Interviewer: The target is bacterial small ribosomal subunit protein bS6: MKSIEKNYEIMVILEKENALAKNGAFFDNFNKLLNSADGKALKESFWGERKFSYPIRKLEKGVYTVIEFECPPAKIKAIEGKLKLEKGVVRYMISQRSKGKSQK

The starting nanobody, numbered sequentially, is: QVQLQESGGGLVQAGGSLRLSCAASGNIDGISTLGWYRQAPGKEREFVAAISTEGLTAYADSVKGRFTISRDNAKNTVYLQMNSLKPEDTAVYYCASRLFGYWGQGTQVTVSS

Predicted structure:
Amino acid sequence: MKSIEKNYEIMVILEKENALAKNGAFFDNFNKLLNSADGKALKESFWGERKFSYPIRKLEKGVYTVIEFECPPAKIKAIEGKLKLEKGVVRYMISQRSKGKSQK
Amino acid sequence: QVQLQESGGGLVQAGGSLRLSCAASGNIDGISTLGWYRQAPGKEREFVAAISTEGLTAYADSVKGRFTISRDNAKNTVYLQMNSLKPEDTAVYYCASRLFGYWGQGTQVTVSS
């Protein structure tokens, strides 16, 4: 069995100031986190500001972005652990992406 | 690899205007947000403005109302229109993608009294 990187997708809901914010804290921190986990970002898809169906942490809206990245599967738990501590991240969801059509 | 190339810097009198351009080339399909940052001699690099492909913008308080960021997605180019320039705006201006760690080489803006 060999350790290989797999493709993942994270949807992140950010407070507006962290999405495009003056210091770019989330994006810098996430990039550093991926690099330390032997991964890298592949693609960013910015969805913009969306209103929540119900308040989350007393917020009525947030900025949605989707980042595709690659990472060894063993490092995903560590990434999630750091994301839970990141100020300005309202919510996130990580899922593994299929590799094209090579797998059902 | 992504290359970011700034242009449009120069010398201008206080109260004047300049327009900076940042052309992105290479494998840019994954990049949504580009921003402008500046660094004056002896100071830390600071955020100026950013824009996403969907047109969502953010500005530093020090430039709000004077600077306007825009983009032309067909040309993969981001612009910074700088009006009412002040000597305090003197700096090297950098275009960047923070998520991917790409930075341009910078363009000098000098505002004289």

All structures and effects here come from computation, not from experiment.

What do A50F in CDR2 and R98L in CDR3 do?

Designer: Predicted binding is stronger. Ala50 only grazes target Leu20, whereas Phe50 rests against both Leu20 and Phe46. Leu98 gives up arginine's salt bridge to target Asp28 and hydrogen bond to Asn23, but lies against Gly24, Phe27 and Asp28. Added hydrophobic contact probably outweighs the lost polar bonds, though neither mutation can be credited alone. This becomes the parent sequence.

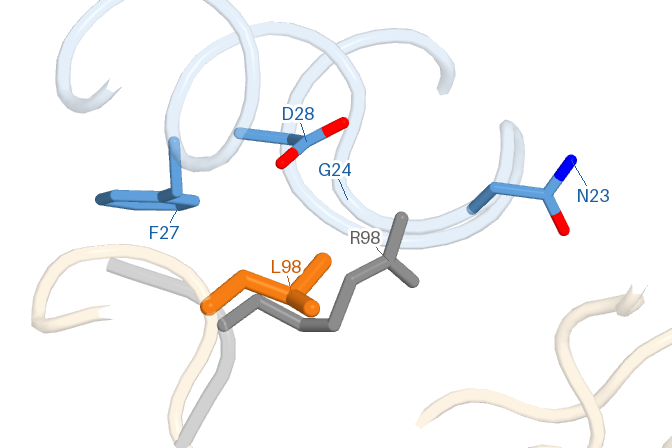
R98L beside target Asn23, Gly24, Phe27 and Asp28, with the old side chain gray, the new one orange and the target blue. In every panel, a dashed line is a polar contact in that particular model; the discussion ignores those that don't recur across predictions.

Interviewer: And I31V in CDR1 with L56D?

Designer: The pair is predicted to be harmless, but no gain, so the parent stays. Either residue at 31 just brushes target Glu44, and Asp56 meets target Phe46 as leucine does. Both positions seem tolerant.

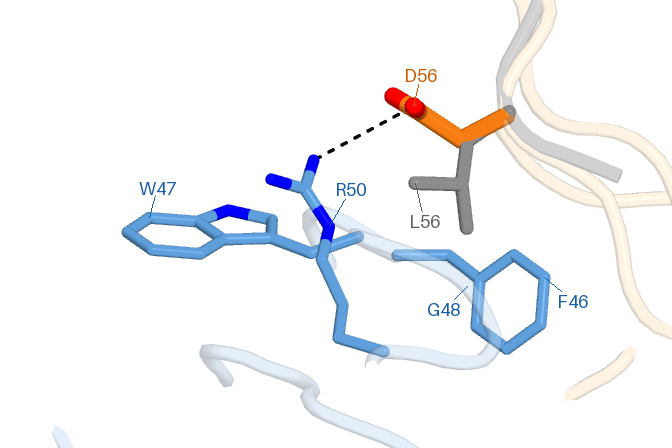
L56D near target Phe46 and Trp47, with the old binder overlaid on the new pose.

Interviewer: What about G30T with F100T?

Designer: Predicted affinity decreases sharply, and the mutant has no reliable placement. In the parent, Gly30 makes a backbone hydrogen bond with target Glu44, and Phe100 covers the target strand from Ala41 to Glu44. Threonine may restrict the loop at 30, or be too small at 100.

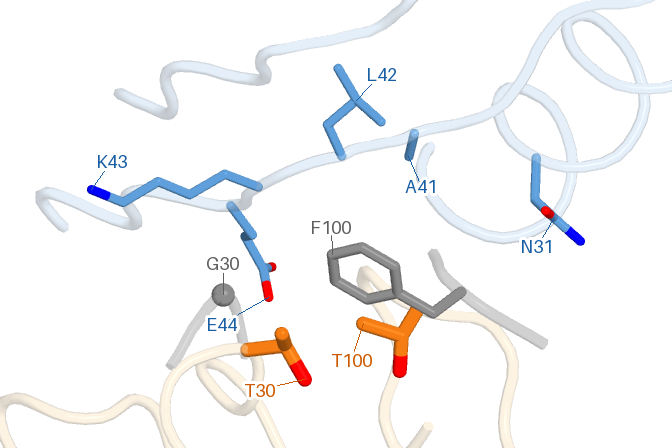
F100T and G30T on the parent's pose, near target Ala41 to Glu44.

Interviewer: Suppose we combine S32Y and F100Y.

Designer: That scores far below the parent. Ser32 hydrogen-bonds to target Glu44 and Phe46, while Tyr32 only leans on Lys43. Tyr100 keeps just Ala41 of phenylalanine's partners, and binder Gly30 loses its bond to Glu44. The extra bulk may disturb the fit along this strand.

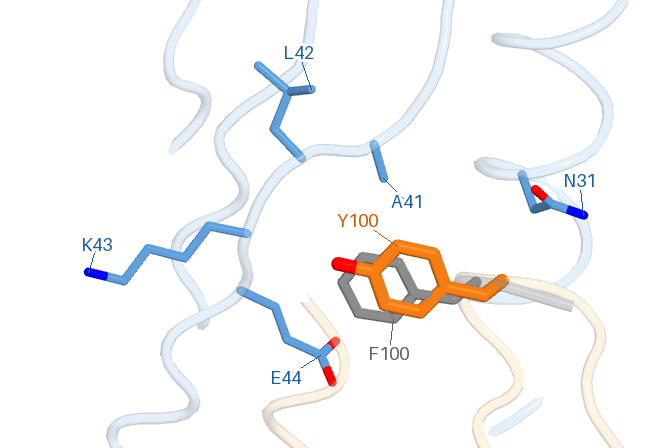
F100Y beside target Asn31 and Ala41 to Glu44.

Interviewer: How do S32N and L56Y fare?

Designer: Predicted affinity increases, and both enter the parent sequence. Asn32 loses serine's bond to target Phe46, but keeps its backbone bond to Glu44 and now packs against that residue. Tyr56 meets Phe46 as leucine does, perhaps with a broader face.

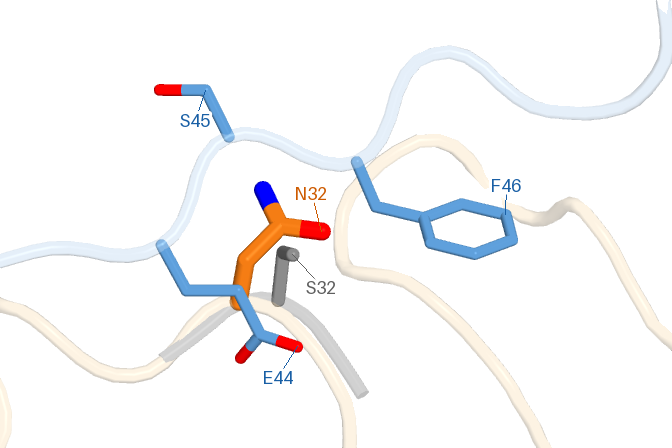
S32N beside target Glu44, Ser45 and Phe46.

Interviewer: What happens with L98F plus F100Y?

Designer: Predicted binding is much weaker. The nanobody shifts, and Phe98 leaves target Gly24 and Asp28 for Leu20, Phe46 and Thr65, retaining Phe27. Tyr100 hydrogen-bonds to the Lys43 backbone but packs only against Ala41. Binder Gly30 and Phe50 lose Glu44 and Leu20 respectively, and new bonds elsewhere apparently cannot compensate.

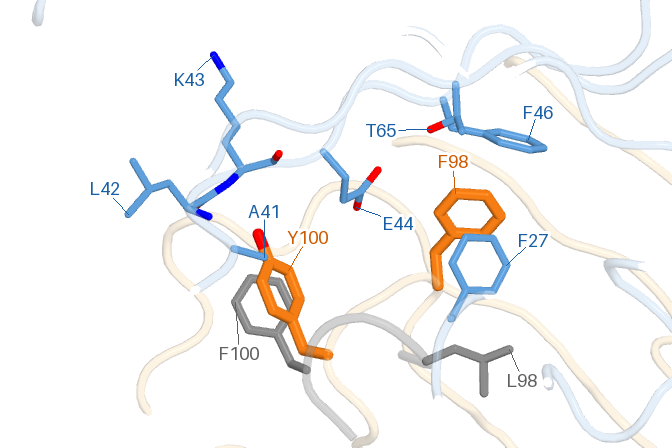
L98F and F100Y near target Phe27, Ala41, Lys43 and Phe46, with the old binder overlaid on the new pose.

Interviewer: And T33E with L98D?

Designer: They are predicted to be very harmful, leaving no trustworthy pose. The parent's Thr33 hydrogen-bonds to target Glu44, and its Leu98 touches Asp28. Each mutation would put a negative charge beside another, so repulsion is plausible.

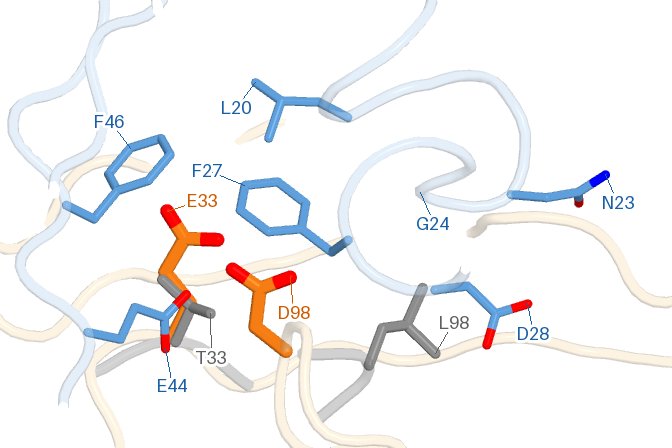
L98D and T33E on the parent's pose, near target Phe27, Asp28 and Glu44.

Interviewer: What do E54D and A58L do in CDR2?

Designer: This mutant scores above the parent and replaces it. Ala58 reaches only target Leu20, while Leu58 spans Lys16, Leu20 and Ala21 on the helix. Glu54 hardly meets target Phe46, and Asp54 has no lasting partner. Binder Asn32 also gains Phe46, though the framework loses some contact. Leucine's reach is the likelier explanation, but it is not isolated.

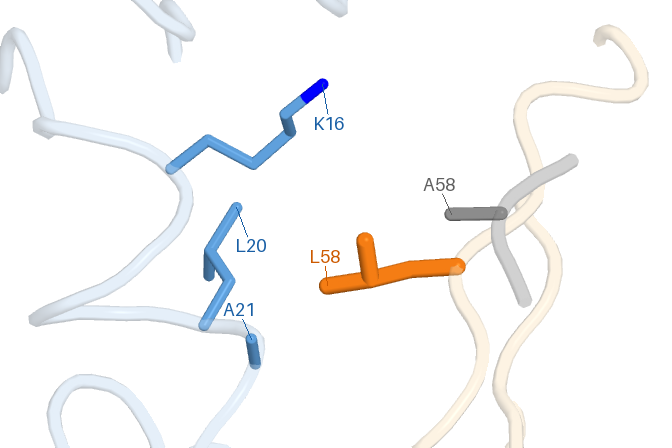
A58L beside target Lys16, Leu20 and Ala21.

Interviewer: How about L99S with F100Y?

Designer: Predicted affinity decreases greatly, with no dependable pose. The parent's Leu99 sits among target Phe27, Ala41, Glu44 and Ile67, between helix and sheet. Small, polar serine would probably leave that largely greasy site unfilled, while tyrosine alters the neighboring Phe100 contact.

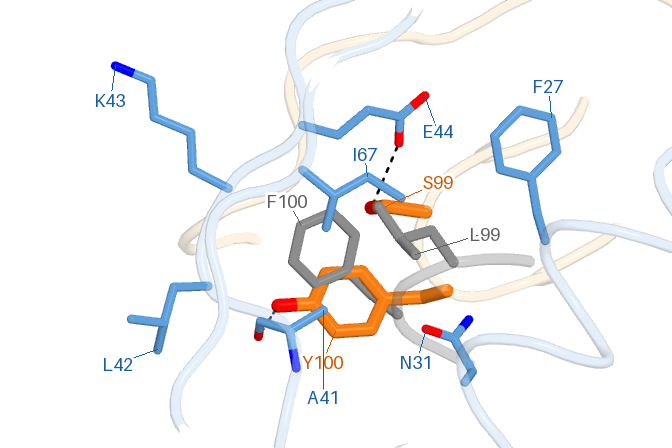
L99S and F100Y near target Phe27, Ala41 to Glu44, and Ile67.

Interviewer: What comes of F50Y and L98M?

Designer: Predicted binding is far weaker. Tyr50 keeps target Phe46 but trades Leu20 for Phe27, while Met98 loses Phe27. Binder Asn32 and Thr33 also lose their backbone bonds to Glu44. Even these conservative swaps seem to unsettle CDR1.

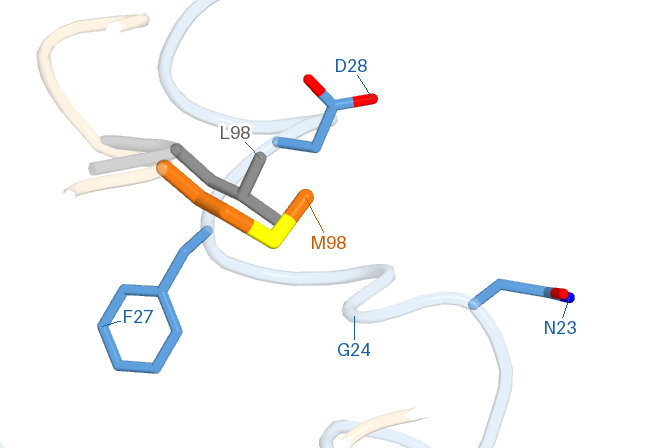
L98M beside target Asn23, Gly24, Phe27 and Asp28.

Interviewer: And L58I with L99F?

Designer: The mutant scores well below the parent, by a large margin. Phe99 keeps leucine's partners and adds target Phe30 and Asn31, but the pose moves. Ile58 leaves Lys16 and Ala21, touching Leu20 and Phe46, and CDR1 loses some packing. More contacts at one position need not mean a better overall fit.

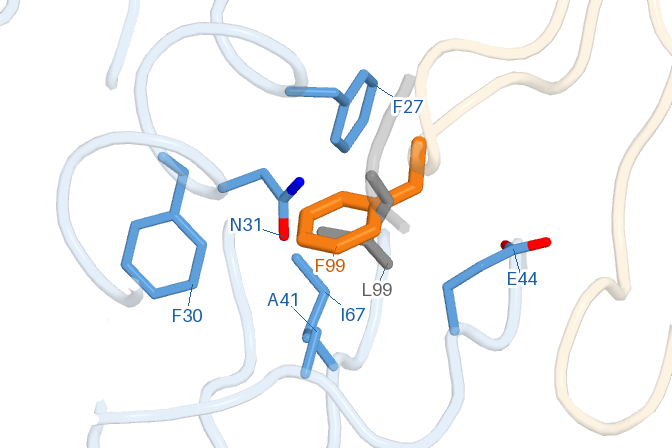
L99F among target Phe27, Phe30, Asn31, Ala41, Glu44 and Ile67.

Interviewer: Suppose we take N32E and F100I.

Designer: The combination is predicted to be severely harmful, and its placement is uncertain. Glu32 would bring a like charge to target Glu44, where asparagine hydrogen-bonds. Isoleucine stays hydrophobic but may not cover the strand as Phe100's flat ring does.

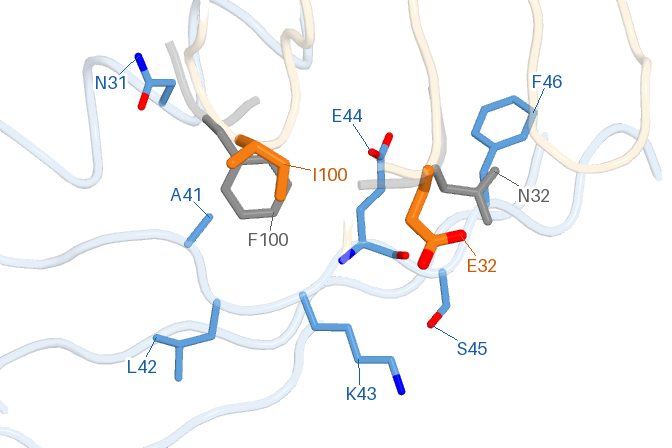
N32E and F100I on the parent's pose, along target Ala41 to Phe46.

Interviewer: What about N32H with L98F?

Designer: Predicted affinity decreases steeply. His32 holds target Glu44 but loses Phe46. Phe98 retains Phe27 without Gly24 or Asp28, and binder Leu58 slips off Lys16. A rigid ring at 98 may fit this helix less well than leucine.

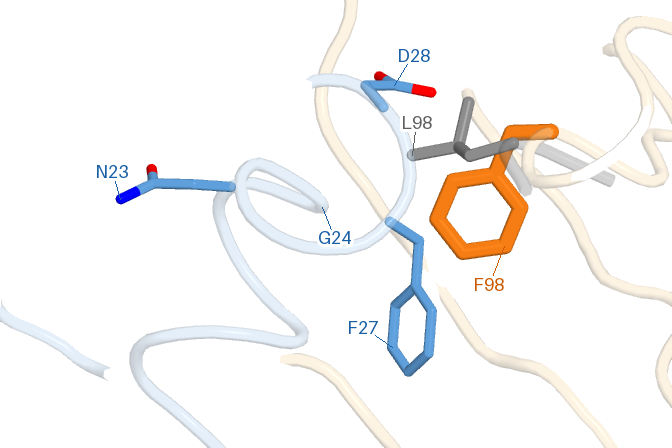
L98F beside target Asn23, Gly24, Phe27 and Asp28.

Interviewer: How do I31K and N32R fare?

Designer: Predicted binding is much weaker. Lys31 only skims target Leu42, and Arg32 keeps none of asparagine's contacts. Binder Thr33 loses its backbone bond to Glu44 and its packing there and on Phe46. A new salt bridge from binder Asp29 to target Lys43 seems a poor exchange.

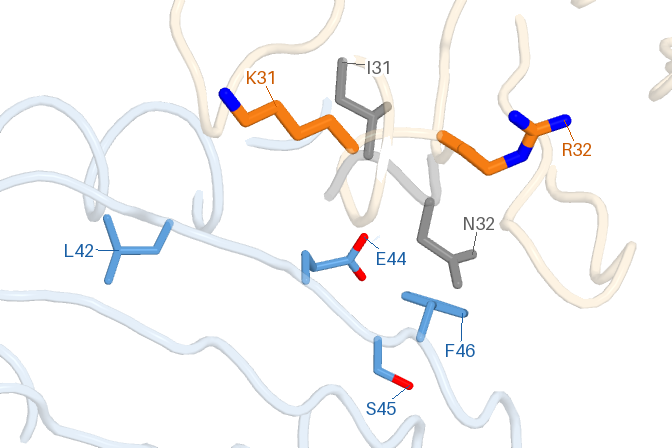
N32R and I31K near target Leu42, Glu44, Ser45 and Phe46.

Interviewer: And F50D with L58V?

Designer: That scores far below the parent, without a credible pose. Aspartate would place a charge against hydrophobic target Leu20 and Phe46, where Phe50 sits. Valine may be too short to span Lys16 to Ala21 as Leu58 does.

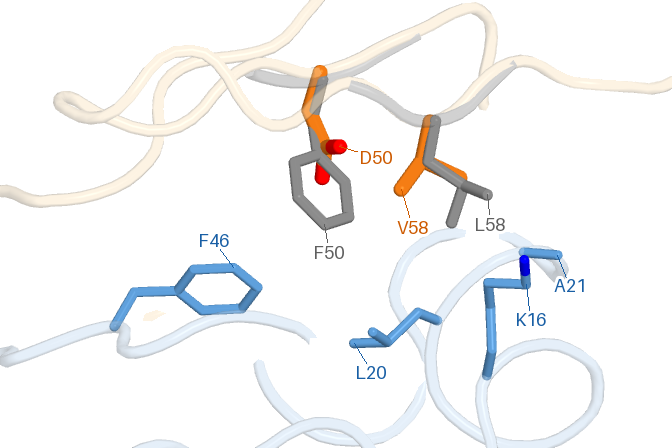
L58V and F50D on the parent's pose, near target Lys16, Leu20, Ala21 and Phe46.

Interviewer: What do T33A and F50S do?

Designer: They are predicted to be very harmful. Ala33 keeps the backbone bond to target Glu44 and contact with Phe46, but loses threonine's side-chain bond and packing on Glu44. Ser50 loses Leu20 and scarcely reaches Phe46, and binder Leu58 loses Lys16. Both replacements probably leave gaps.

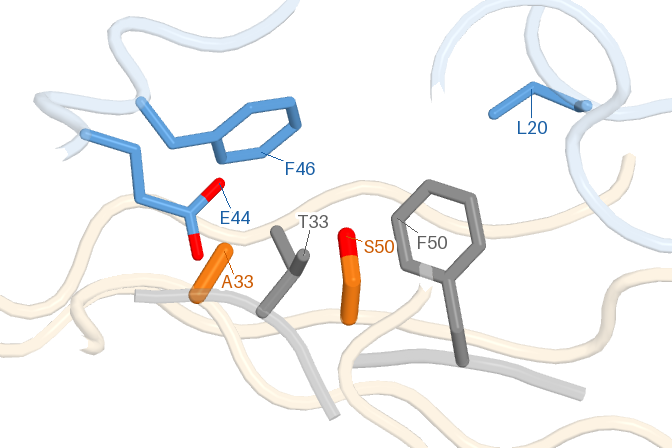
T33A and F50S beside target Leu20, Glu44 and Phe46.

Interviewer: Which design is best overall?

Designer: The one carrying S32N, A50F, E54D, L56Y, A58L and R98L. Its modelled interface is confident, and its predicted binding is far stronger than the start's: QVQLQESGGGLVQAGGSLRLSCAASGNIDGINTLGWYRQAPGKEREFVAFISTDGYTLYADSVKGRFTISRDNAKNTVYLQMNSLKPEDTAVYYCASLLFGYWGQGTQVTVSS

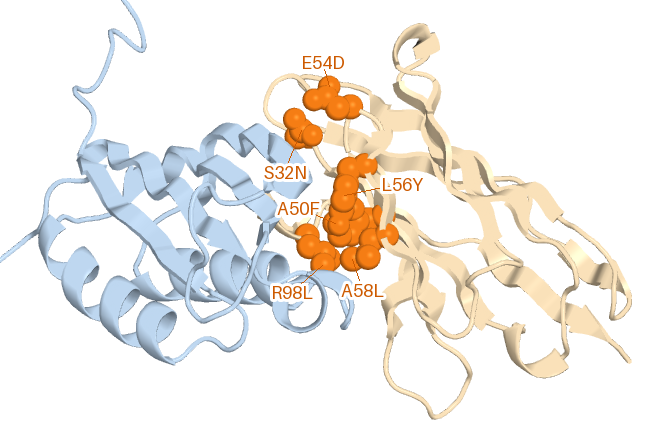
The final complex, with the target pale blue, the binder pale orange and side chains that differ from the start as orange spheres.

Interviewer: What does this target want from a binder?

Designer: The predictions favor closely fitted hydrophobic side chains beside a hydrogen-bonded strand edge. Binder Gly30, Asn32 and Thr33 hold target Glu44 through their backbones, with compact, neutral side chains. Phe50 covers target Leu20 and Phe46, Tyr56 adds to Phe46, and Leu58 spans Lys16 to Ala21. In CDR3, Leu98 and Leu99 meet target Phe27, while Phe100 lies along Ala41 to Glu44.

They disfavor charged or bulky residues at 32, acids facing target Glu44 or Asp28, small polar residues at 50, 99 or 100, phenylalanine at 98 or 99, and tyrosine at 50 or 100. Positions 31, 54 and 56 appear more forgiving. Because the mutations come in pairs, each single-position preference remains an inference.